# Refining a nanobody against a HicB family protein

The surface covered by this nanobody, on a HicB family protein from Eubacteriales, spans helices, neighbouring strands and a loop. It mixes hydrophobic side chains with acidic and basic ones.

Target sequence: MKKGAYPIILEKTDDGYYVKIPDFGIGTQGETIVDAMEMARDAIGLMGIDLEDDGKQIPEPGSVKVEVEKNNILTLVDIDFLEYRRRVDNKAVKKNCTIPYWMSVEADKKGVNYSRLLQEAIASVLGINKEKC

Starting nanobody: QVQLVESGGGLVQAGGSLRLSCAASGSISDAIILGWYRQAPGKQRELVAAINSDDTKLYADSVKGRFTLSRDNAKNTVYLQMNSLKPEDTAVYYCNVKYSRSYWGQGTQVTVSS

Numbering is sequential along each chain and follows no antibody scheme. All structures and binding effects here are computed, and none has been tested by experiment. Every substitution is made in the nanobody, on the running best. At first that is the starting design, which has no reliable modelled position on the target.

## 1. L58T

L58T replaces a CDR2 leucine that has no assignable contacts. Modelled with the target, this mutant is seemingly a weaker binder. Its placement is also uncertain, so contacts cannot explain the drop, and it is discarded.

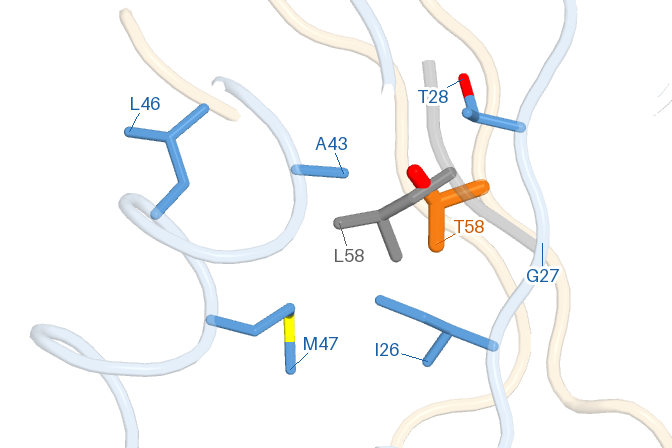
L58T is shown with target I26, A43 and M47, with the old side chain gray, the new one orange and target residues blue. Dashes in these pictures mark polar contacts in a single prediction; the text follows the consensus of the predictions, so the two can differ.

## 2. L58Y

L58Y swaps the same leucine, its partners still unknown, for a larger aromatic residue. The prediction is a regression from the running best. No dependable pose emerges to suggest why, and leucine stays.

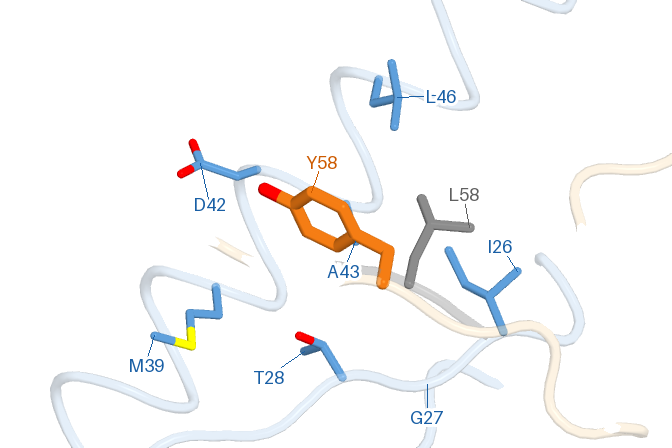
L58Y is shown with target I26, M39, A43 and L46.

## 3. N52P

N52P changes a CDR2 asparagine with no established contacts. With this substitution, the complex is predicted to weaken. The pose remains unresolved. Proline may constrain the loop unfavorably, but that is conjecture, and it is dropped.

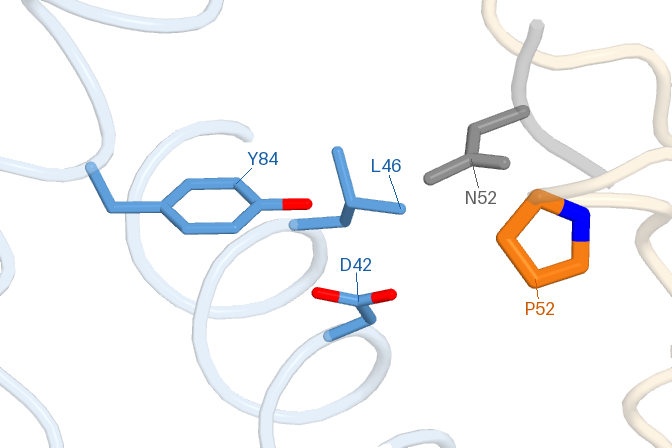
N52P is shown with target D42, L46 and Y84.

## 4. T56R

T56R puts a long, positive side chain in place of a CDR2 threonine whose contacts are undefined. In the model, the mutant seems no different as a binder. R56 forms a salt bridge with target D35 and rests against M39, but plausible contacts alone do not make a better design. It is not kept.

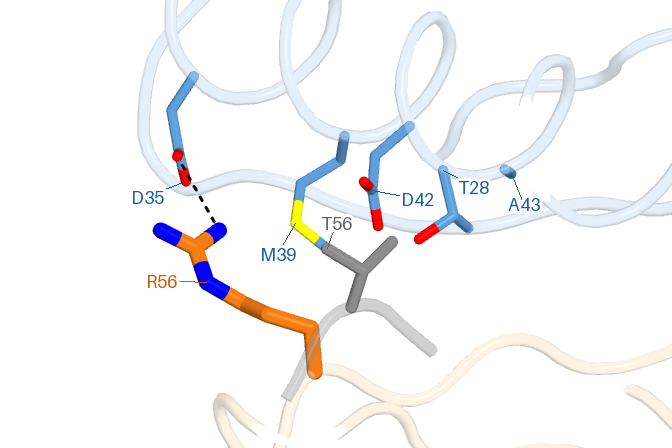
T56R is shown with target D35, M39 and D42.

## 5. D30S and N52T

D30S in CDR1 and N52T in CDR2 replace residues that have no dependable contacts. Together they give a predicted improvement and become the running best.

The nanobody now has a defined pose. S30 lies against target V93 and hydrogen bonds to K95, while T52 hydrogen bonds to target D42 and packs against D42 and L46. Threonine's hydroxyl and methyl plausibly suit this mixed polar and oily spot, but neither substitution can be credited separately.

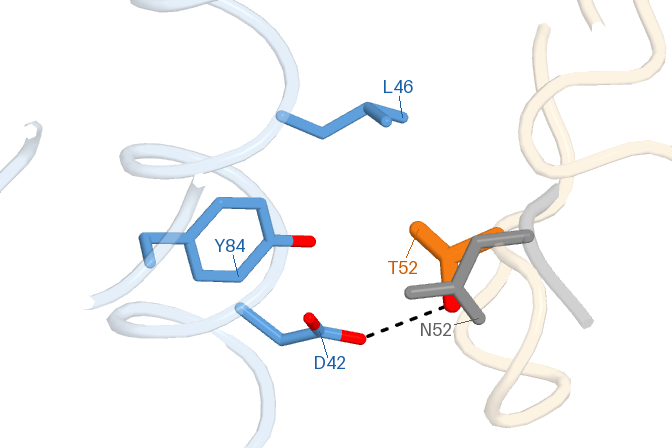
N52T is shown with target D42, L46 and Y84.

## 6. S27E and S30F

S27E and S30F both alter CDR1, where S27 grazes target K95 and S30 touches V93 and hydrogen bonds to K95. The modelled complex holds about as well as before. E27 finds no lasting partner, and F30 packs against V93 and K95, perhaps making up for the lost hydrogen bond. Neither is retained.

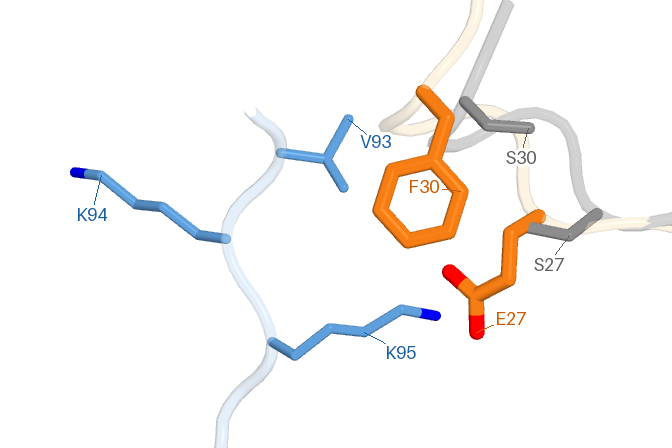
S30F and S27E are shown with target V93, K94 and K95.

## 7. S53L

S53L enlarges a CDR2 serine that rests against target K91. The modelled mutant is seemingly a stronger binder and becomes the running best.

L53 still touches K91, and elsewhere the nanobody's L58 gains contact with target M47. Lysine has a long hydrocarbon stem beneath its charge, which leucine probably covers better than serine does. A small shift in the pose may also contribute.

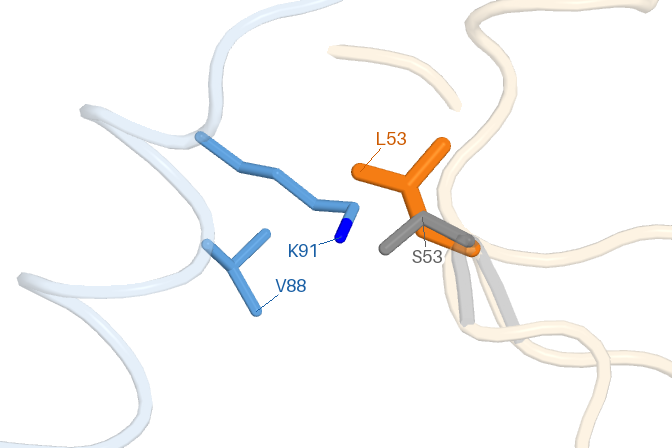
S53L is shown with target V88 and K91.

## 8. L58F

L58F changes the leucine now seated on target I26, A43 and M47. The prediction shows no real change from the running best. F58 keeps those partners and adds L46, suggesting that this hydrophobic patch accepts a ring but is already well served by leucine. L58 stays.

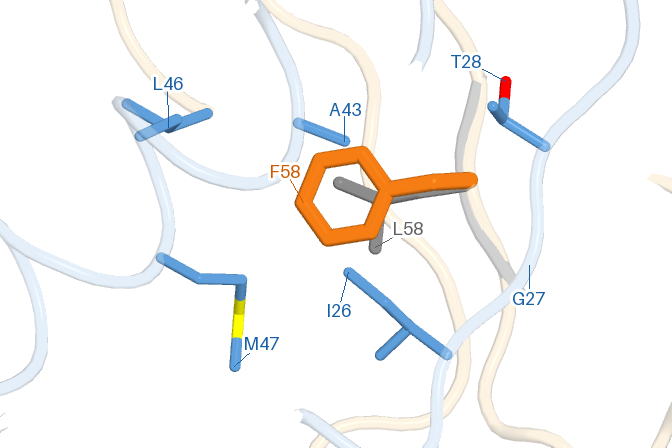
L58F is shown with target I26, A43, L46 and M47.

## 9. Y59H

Y59H replaces a CDR2 tyrosine whose backbone hydrogen bonds to the backbone of target G27. The complex is expected to stay about as strong. H59 preserves that bond and adds packing and hydrogen bonds with target Y18 and G27. These extras bring no evident benefit, and tyrosine is kept.

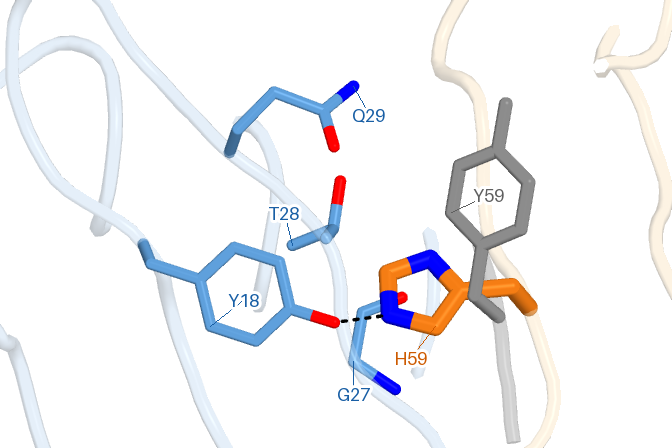
Y59H is shown with target Y18, G27 and Q29.

## 10. S30K and I32M

S30K and I32M alter CDR1, where S30 contacts target V93 and K95 and I32 sits against V88. The mutant is predicted to bind far more weakly and is discarded.

It no longer has a reliable pose. K30 might be repelled by the target's nearby lysines, or flexible methionine might fit V88 less well than isoleucine. The paired change cannot distinguish these possibilities.

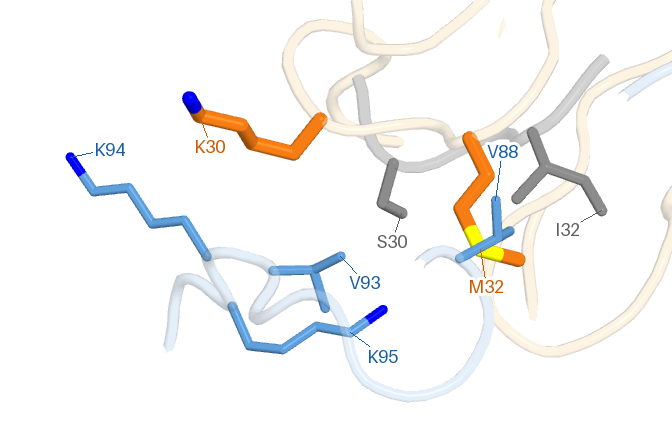
S30K and I32M are shown with target V88, V93, K94 and K95.

## 11. Y59Q

Y59Q removes the ring from the residue that pairs with the backbone of target G27. Predicted binding is level with the running best. The backbone bond survives, although the nanobody's L58 loses contact with target M47. Tyrosine, histidine and glutamine perform alike, probably because the main chain does the work here. Y59 stays.

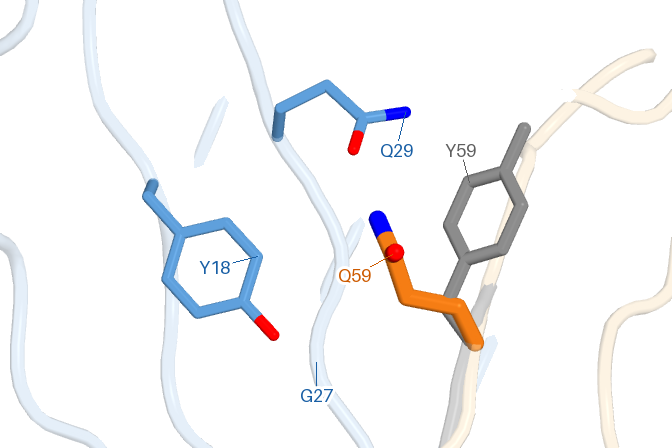
Y59Q is shown with target Y18, G27 and Q29.

## 12. S30N and L58F

S30N changes the serine touching target V93 and K95, and L58F changes the leucine on target I26, A43 and M47. The computed strength of the complex is about the same. N30 keeps only V93, while F58 again adds L46. Since L58F alone made little difference, the hydrogen bond to K95 looks dispensable. Neither is adopted.

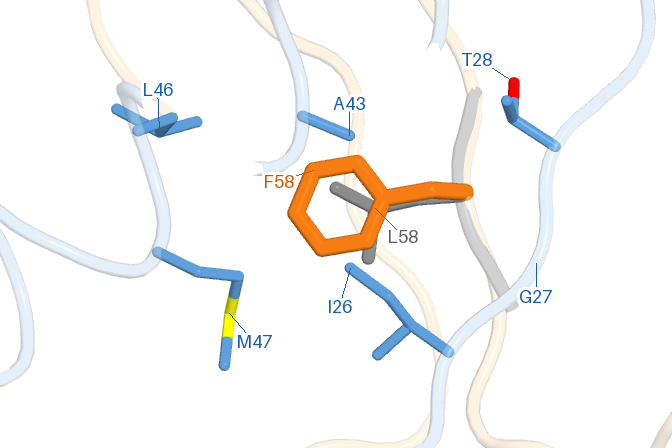
L58F is shown with target I26, A43, L46 and M47.

## 13. L58T

L58T returns, this time in a design whose leucine lies on target I26, A43 and M47. Modelled in the complex, the mutant appears to be a far weaker binder and is rejected.

T58 retains I26 and A43 but no longer reaches M47. That contact also disappeared with Y59Q at little cost, so its loss is unlikely to be the whole explanation. More probably, small, polar threonine covers the entire patch poorly compared with leucine or phenylalanine.

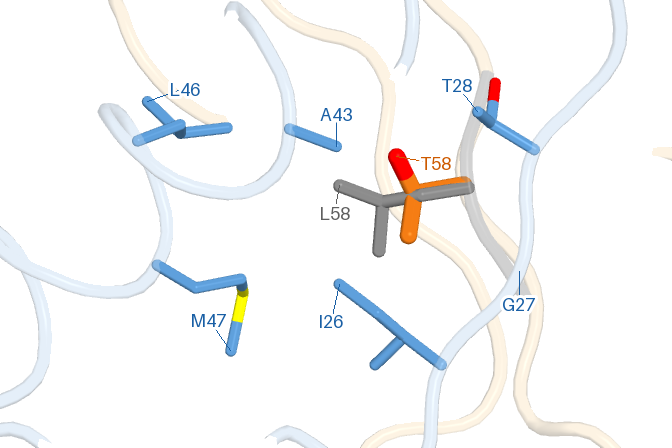
L58T is shown with target I26, A43, L46 and M47.

## 14. I33K

I33K introduces a positive charge at a CDR1 isoleucine that packs against target L46 and D50. The prediction is a large improvement, making this the running best.

K33 keeps both contacts and adds a salt bridge with D50, while the nanobody's L53 now also meets target V88. Lysine seems to do two jobs: its stem preserves the hydrophobic packing, and its tip pairs with an acid that isoleucine could only lean on.

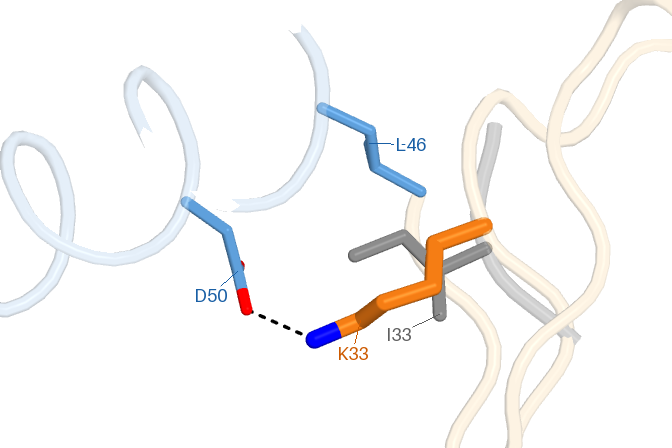
I33K is shown with target L46 and D50.

## 15. I51R

I51R replaces a CDR2 isoleucine that only brushes target L46. The modelled complex is neither stronger nor weaker to any clear degree. R51 is equally peripheral and finds no acidic partner, which probably leaves its charge unused. Isoleucine is retained.

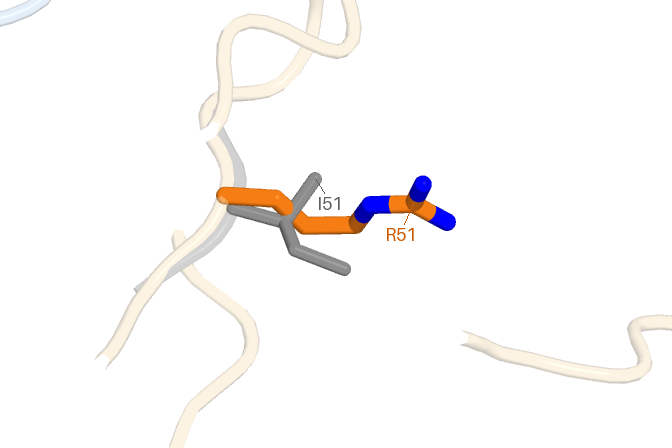
I51R is shown in close-up, with no target residue near enough to draw.

## 16. K57I

K57I changes a CDR2 lysine that hydrogen bonds to target T28 through its backbone. As a binder, the mutant is predicted to be much the same. I57 makes the same bond, so the side chain appears to matter little. Lysine stays.

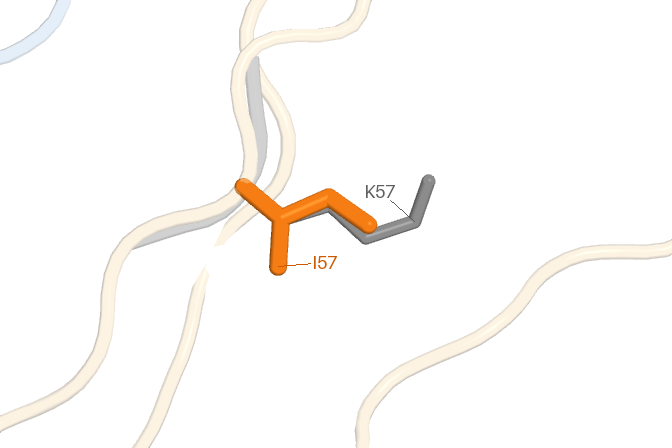
K57I is shown in close-up, with no target residue within drawing range.

## 17. S29E

S29E adds a negative charge at a CDR1 serine that lightly touches target V93 and K95. No appreciable change from the running best is predicted. E29 skims target K94 and N96 without forming a salt bridge, suggesting that mere proximity to lysines is not enough. It is not carried forward.

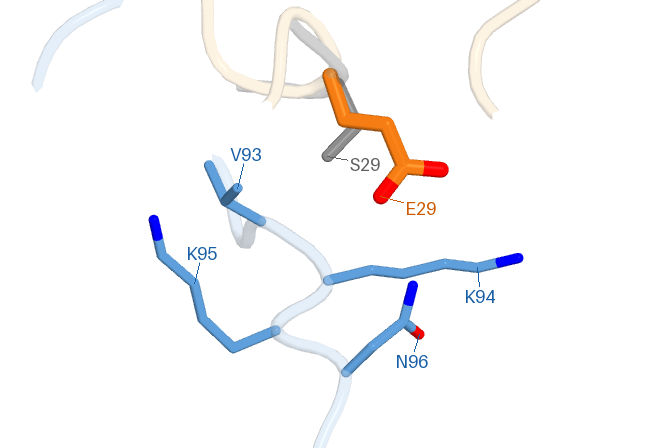
S29E is shown with target V93, K94, K95 and N96.

## The resulting design

The best design overall is mutant 14, which carries D30S, I33K, N52T and S53L. It is predicted to bind far better than the starting nanobody, with a confidently modelled interface.

Final nanobody: QVQLVESGGGLVQAGGSLRLSCAASGSISSAIKLGWYRQAPGKQRELVAAITLDDTKLYADSVKGRFTLSRDNAKNTVYLQMNSLKPEDTAVYYCNVKYSRSYWGQGTQVTVSS

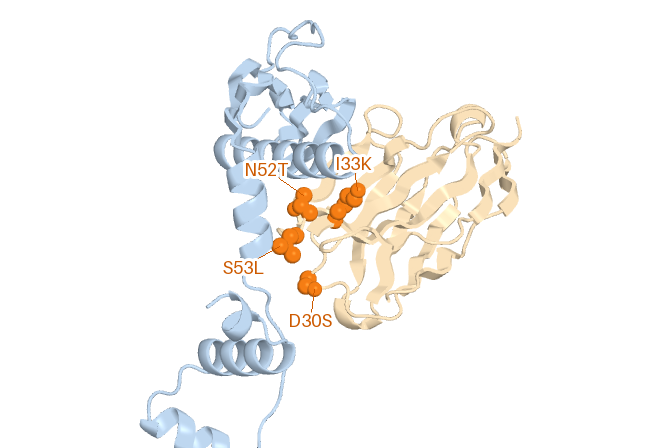
The final complex is shown with the target pale blue, the nanobody pale orange and side chains that differ from the start as orange spheres.

## What this target wants

The predictions favor a sizeable nonpolar side chain, leucine or phenylalanine, at nanobody position 58 to cover target I26, A43 and M47. They also favor leucine at 53, against target V88 and K91, and lysine at 33, lying across target L46 to pair with D50. Threonine at 52, introduced alongside serine at 30, fits between target D42 and L46.

Positions that were never varied supply further modelled contacts. Nanobody K98 pairs with target D50 and D53, D54 with target R87 and K91, and K64 with target E11. Nanobody Y37 hydrogen bonds to target D50, and L47 packs against target M47. Positions 57 and 59 bond through their backbones to target T28 and G27 and tolerate the side chains tried.

The predictions disfavor threonine at 58 and the combination of S30K with I32M. Tyrosine at 58 and proline at 52 also fare poorly, though both were tried only before a pose was defined. Charges added at the fringe bring no predicted gain, whereas the largest predicted gain comes from a charge that meets a partner while preserving the packing around it.